Client: The target is a sulfurtransferase from Paracoccaceae: MFGFLRRSGRAIPEIEASDAIEMSRTGSLVLIDVREDGEVKETGRAKGALHIPLGALKKYADPESPHHLHELGAAPAIAVYCVVGGRAENAAKMLRQMGYEEVYNLVGLKQWLAAGGELEG

The starting minibinder is: MKEEIKKYIKEFKKDLEKLAKIIEKFNEKPRKAFLDSLKRLKKILNKIIKKLEKAKSDEDLEDVFEDLGDFYNMLEYRAKNVMKEAKKQ

Predicted complex (target, then binder):
Amino acid sequence: MFGFLRRSGRAIPEIEASDAIEMSRTGSLVLIDVREDGEVKETGRAKGALHIPLGALKKYADPESPHHLHELGAAPAIAVYCVVGGRAENAAKMLRQMGYEEVYNLVGLKQWLAAGGELEG
Amino acid sequence: MKEEIKKYIKEFKKDLEKLAKIIEKFNEKPRKAFLDSLKRLKKILNKIIKKLEKAKSDEDLEDVFEDLGDFYNMLEYRAKNVMKEAKKQ
Repeated sequence: MFGFLRRSGRAIPEIEASDAIEMSRTGSLVLIDVREDGEVKETGRAKGALHIPLGALKKYADPESPHHLHELGAAPAIAVYCVVGGRAENAAKMLRQMGYEEVYNLVGLKQWLAAGGELEG
Repeated sequence: MKEEIKKYIKEFKKDLEKLAKIIEKFNEKPRKAFLDSLKRLKKILNKIIKKLEKAKSDEDLEDVFEDLGDFYNMLEYRAKNVMKEAKKQ
């Protein structure tokens, strides 16, 4: 019946890192670092970001999961980053599929830092 | 295109009702979480309906059609989760 509806959906919009910094500071956006534990341990992560490796995303972001993080359910917007944006794009598509409406690709920690974003960890 | 979009919306509403009936039979804890997820989908569908009501151009209708594609993916994901949870009875 829905064979001509496009299953890929809309492209994931990118967000400017300067906008992500301001929105994160004001509580209008939640950041997710989807890199692996070792990558985060090596560099730290964006200040305030949740660290959820891509493989754990359903466990923590799906509202139907018993492990669902409240911070994500309450988020007005979500931006995801990794190193070069590939994993972030996949994560953002998964979040949209779960029903998150305002989802952005921040690409990588490099963009965050270049715009003056702070690190933690 | 507008009449085809209305047909899709009508069928999505039926699908949401079917999922709600299945979820109502769940144990209390998963029932609440799954009903909350379904409520979010209903809100998204209502936004699409309002956009359709304001659509004046073919570009507006194409925009609505893309939203329906996203909605279909969301609905399909939720339906799979509902069926998986129902099997845990």

Consultant: Every structure and binding outcome discussed here is a computational prediction, not a measurement.

Client: If I drop E76D from the panel, do I miss a better binder?

Consultant: No, predicted binding is about the same. Neither glutamate nor the shorter aspartate holds a steady target contact from this spot on the binder's third helix. The starting design remains the parent sequence.

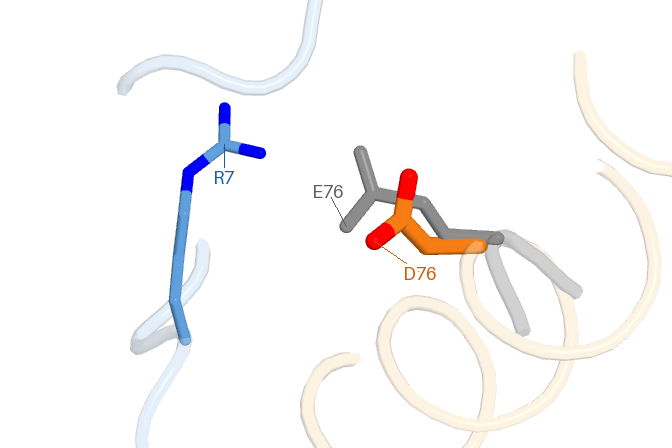
E76D is shown near target Arg7, with the old side chain gray, the new one orange and the target residue blue. In every panel, a dashed line is a polar contact in that particular model; the text counts only contacts that most of the models share.

Client: Does E11K weaken or strengthen the association?

Consultant: It strengthens it in the model, so this mutant becomes the parent sequence. Glu11, on the binder's first helix, rests against target Phe2, whereas Lys11 has no lasting partner. Phe2 trades binder Tyr8 and Phe12 for binder Met1 and Phe65, so the benefit may be indirect.

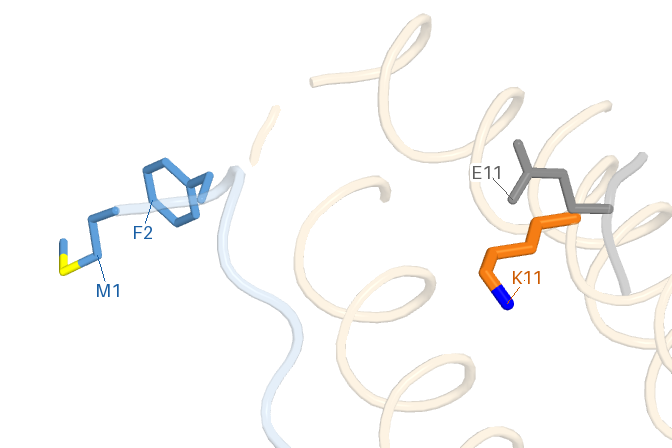
E11K is shown with target Met1 and Phe2.

Client: Is F34H harmful or helpful?

Consultant: Very harmful, the prediction suggests. Phe34, on the binder's second helix, lies against target Glu64. The smaller histidine loses that contact and the binder docks differently, so this position may help set its orientation.

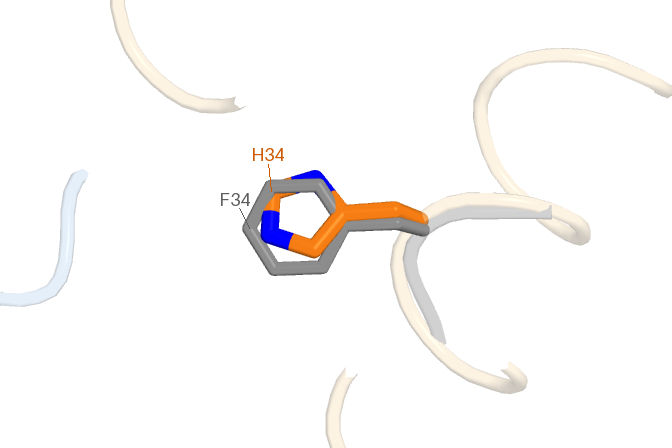
F34H is shown with the old binder laid onto the new pose.

Client: How does binding shift, if at all, with R40Y?

Consultant: Predicted binding shifts sharply downward, with no reliable placement of the binder. Its second-helix Arg40 only grazes target Gly73, so the contacts don't explain so large a loss.

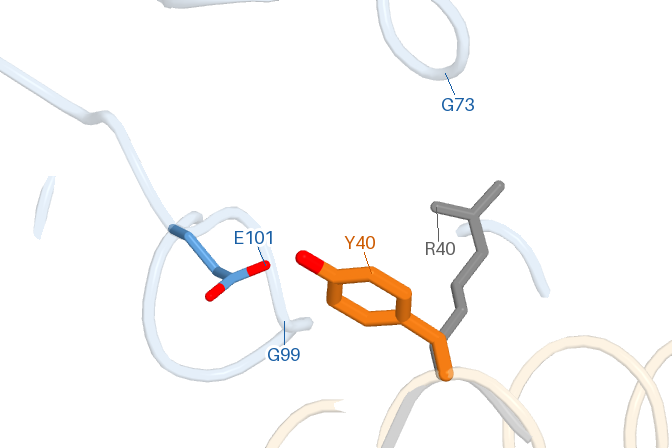
R40Y is overlaid on the earlier pose, beside target Gly73, Gly99 and Glu101.

Client: Is the N81D mutant worse at binding than the parent sequence?

Consultant: Yes, it is predicted to be far worse. Asn81, on the binder's third helix, hydrogen-bonds to target Asp62 and Glu64. Aspartate puts a negative charge beside both, and repulsion probably outweighs its new salt bridge to target Lys58.

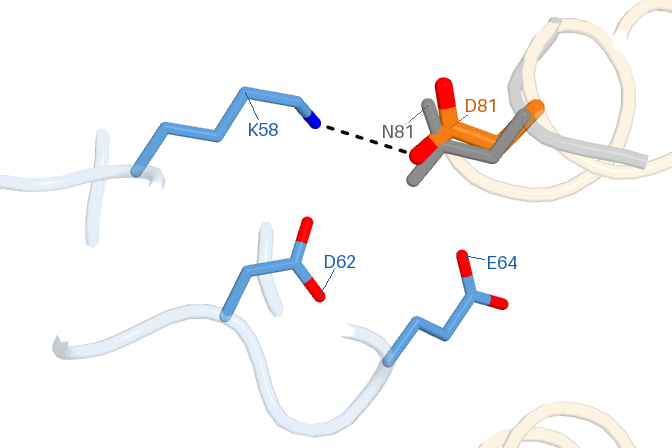
N81D is shown with target Lys58, Asp62 and Glu64.

Client: Would leaving out R78S mean missing a better binder?

Consultant: No, drop it; computed binding declines. From the binder's third helix, Arg78 forms salt bridges with target Asp62 and Glu64 and a hydrogen bond to the target backbone at Met98. Serine manages only a hydrogen bond to Glu64, presumably lacking the reach and charge this acidic patch favors.

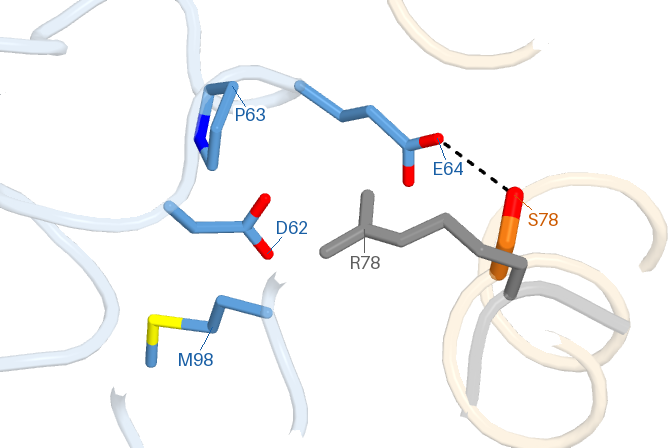
R78S is shown with target Asp62, Pro63, Glu64 and Met98.

Client: Does E76L weaken or strengthen the association?

Consultant: It greatly weakens the modelled association, leaving no dependable docking. Binder Glu76 merely brushes target Arg7 in the parent sequence, so contacts explain little. Since aspartate is tolerated, the position may prefer a polar side chain.

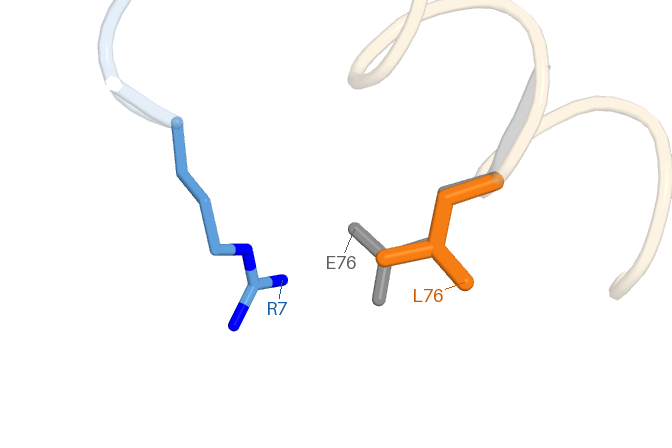
E76L is overlaid on the earlier pose, near target Arg7.

Client: Are F65M and D70K together harmful or helpful?

Consultant: Very harmful, by prediction, and the binder's placement becomes uncertain. On its third helix, Phe65 normally nestles against target Phe2, Phe4 and Leu5. Binder Asp70 touches target Gly9, hydrogen-bonds to the Arg10 backbone and pairs with Arg96. Reversing a charge between arginines looks costly, but neither mutation is isolated here.

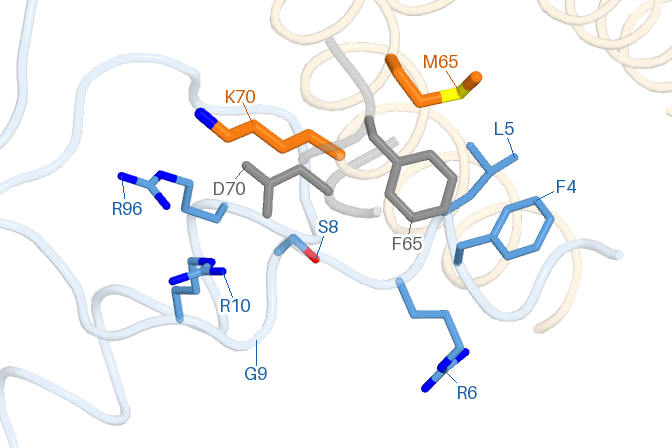
F65M and D70K are shown with target residues including Phe4, Leu5, Arg10 and Arg96.

Client: Can you tell me how binding shifts, if at all, with D70Y?

Consultant: It falls steeply in the prediction, which finds no trustworthy arrangement. Tyrosine removes the charge that pairs with target Arg96 and adds bulk beside Gly9 and Arg10. That suggests binder position 70 suits a small acid.

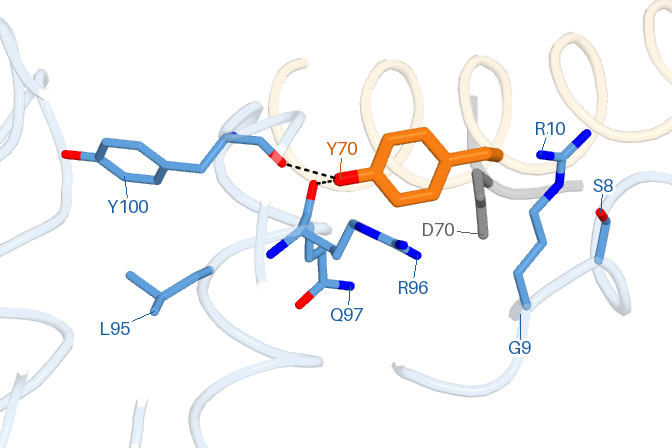
D70Y is shown with target residues including Gly9, Arg10 and Arg96.

Client: Does F34K bind worse than the parent sequence?

Consultant: No, it is predicted to bind better, and it is carried forward. Lysine replaces the ring's packing against target Glu64 with a salt bridge, plausibly a better match for an acid. Binder Arg40 also gains contact with target Pro63, and binder Asp70 pairs with target Arg10, although some contacts with target Asp62 and Glu101 go.

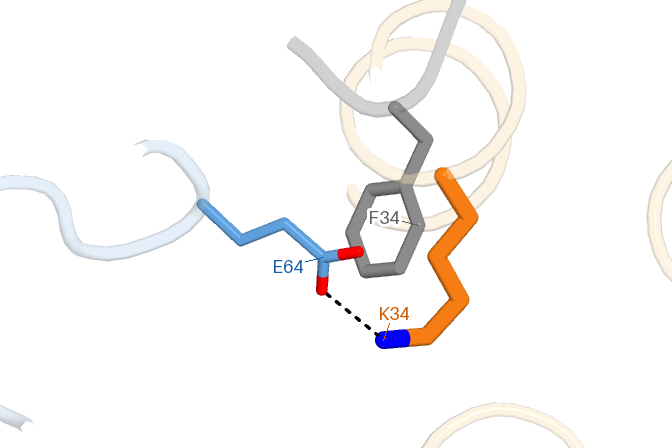
F34K is shown with target Glu64.

Client: If I skip E66T, am I missing a better binder?

Consultant: No, expected binding is about the same, so the parent sequence stays. Both side chains lie against target Arg10 from the binder's third helix, suggesting that charge is dispensable here. Binder Asp70 loses its salt bridge to Arg10 without evident cost.

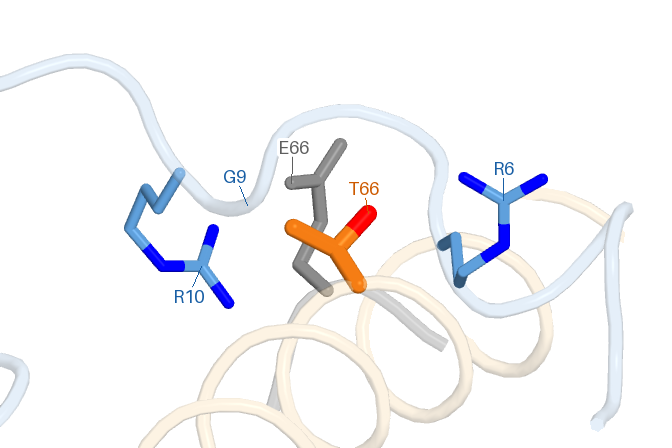
E66T is shown with target Arg6, Gly9 and Arg10.

Client: Does R78P weaken or strengthen the association?

Consultant: It weakens it severely in the model, with no credible bound position. Proline cannot reproduce arginine's salt bridges to target Asp62 and Glu64. It may also distort the helix, which could explain a larger drop than with serine.

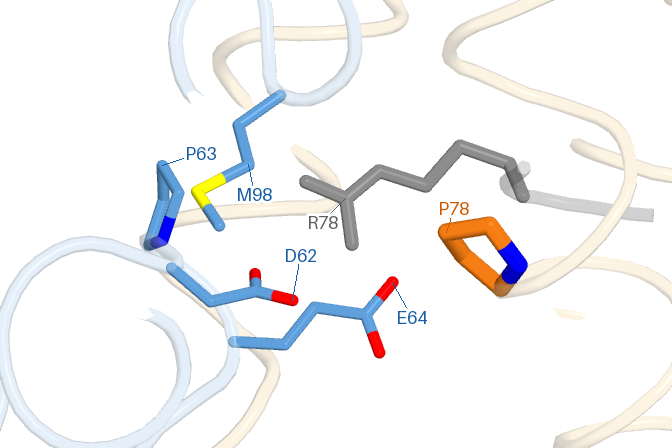
R78P is overlaid on the earlier pose, with target Asp62, Pro63, Glu64 and Met98.

Client: Is K34T harmful or helpful?

Consultant: Strongly harmful, as computed. Threonine scarcely reaches target Glu64, so the salt bridge disappears, as does binder Arg40's contact with target Pro63. With lysine and phenylalanine faring well and histidine and threonine poorly, reach seems important, and positive charge a bonus.

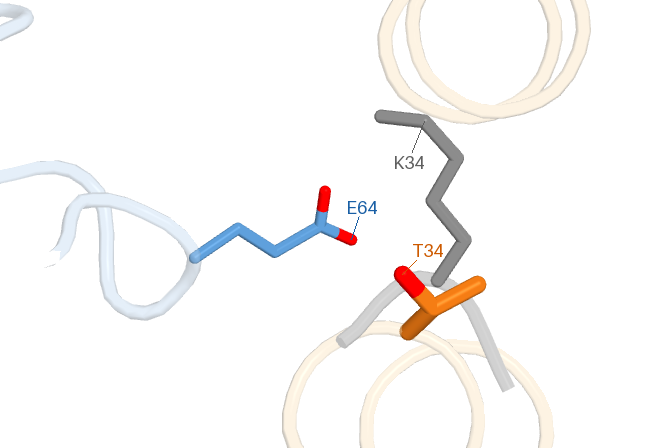
K34T is shown with target Glu64.

Client: How does binding shift, if at all, with I44R plus E66P?

Consultant: Predicted binding shifts upward, and both mutations join the parent sequence. On the binder's second helix, Ile44 only skims target Gly99 and Glu101, while the longer arginine hydrogen-bonds to the Gly99 backbone and rests against Glu101. Binder Pro66 keeps the contact with target Arg10. Arginine's reach is a plausible reason, but the two effects can't be separated.

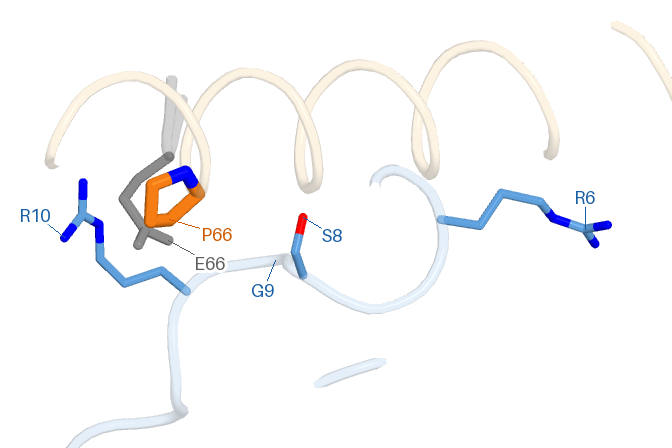
E66P is shown with target Arg6, Ser8, Gly9 and Arg10.

Client: Is the mutant with N73E and K80Y worse than the parent sequence?

Consultant: Yes, its predicted binding is much worse. On the binder's third helix, Asn73 lightly touches target Arg6 and Gln97, while Lys80 and both replacements lack stable contacts. The binder shifts, its second helix giving up target Pro63 and Glu64 for Glu102 and Glu14. The contacts don't reveal why, or which mutation is responsible.

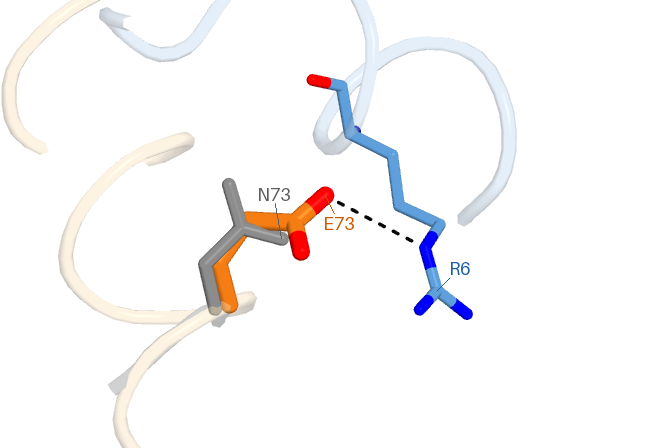
N73E is shown near target Arg6, with the old binder laid onto the new pose.

Client: Would dropping the mutant with Y72G and E76S cost me a better binder?

Consultant: No, modelled binding is about equal, so neither mutation is kept. Binder Tyr72 lies against target Phe2, Leu5 and Arg6, whereas glycine just grazes Gly3. Binder Ser76 adds only faint contact with Phe2 and Gly3. New first-helix contacts may compensate, including a salt bridge from binder Glu4 to target Arg7.

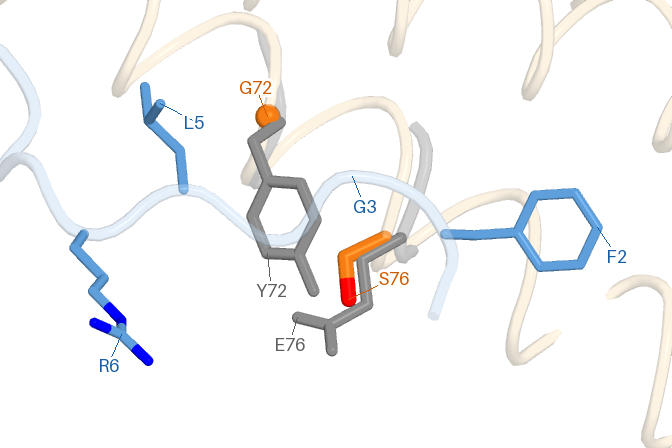
Y72G and E76S are shown with target Phe2, Gly3, Leu5 and Arg6.

Client: Which design comes out best overall?

Consultant: The one carrying E11K, F34K, I44R and E66P, predicted to bind far better than the start: MKEEIKKYIKKFKKDLEKLAKIIEKFNEKPRKAKLDSLKRLKKRLNKIIKKLEKAKSDEDLEDVFPDLGDFYNMLEYRAKNVMKEAKKQ

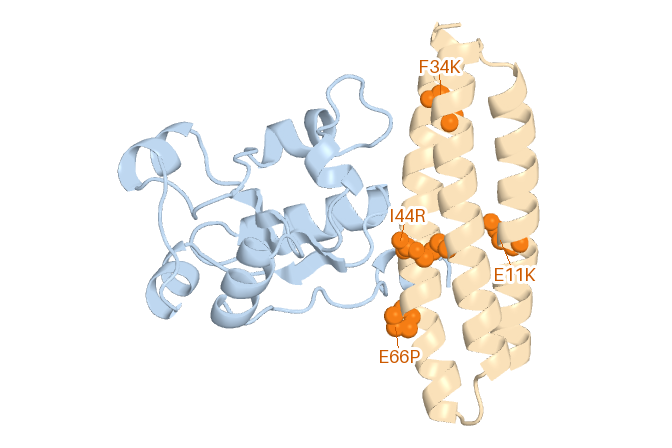
The final complex is shown with the target pale blue, the binder pale orange and side chains changed from the start as orange spheres.

Client: What does this target want from a binder?

Consultant: The predictions favor long, positive side chains at binder positions 34 and 78, facing the target's acidic Asp62 and Glu64 patch, and neutral asparagine over aspartate at 81. They favor a small acid at binder position 70, by target Arg10 and Arg96, while binder Asp63 and Asp67, never varied, also pair with Arg10. Binder Lys11 is favored, as is Arg44 in combination with Pro66.

Binder position 66 tolerates varied side chains, and Tyr72 appears dispensable, at least alongside E76S. The predictions disfavor shortening 34 or 78, tyrosine at 40 or 70, leucine at 76, and the pairs F65M with D70K and N73E with K80Y.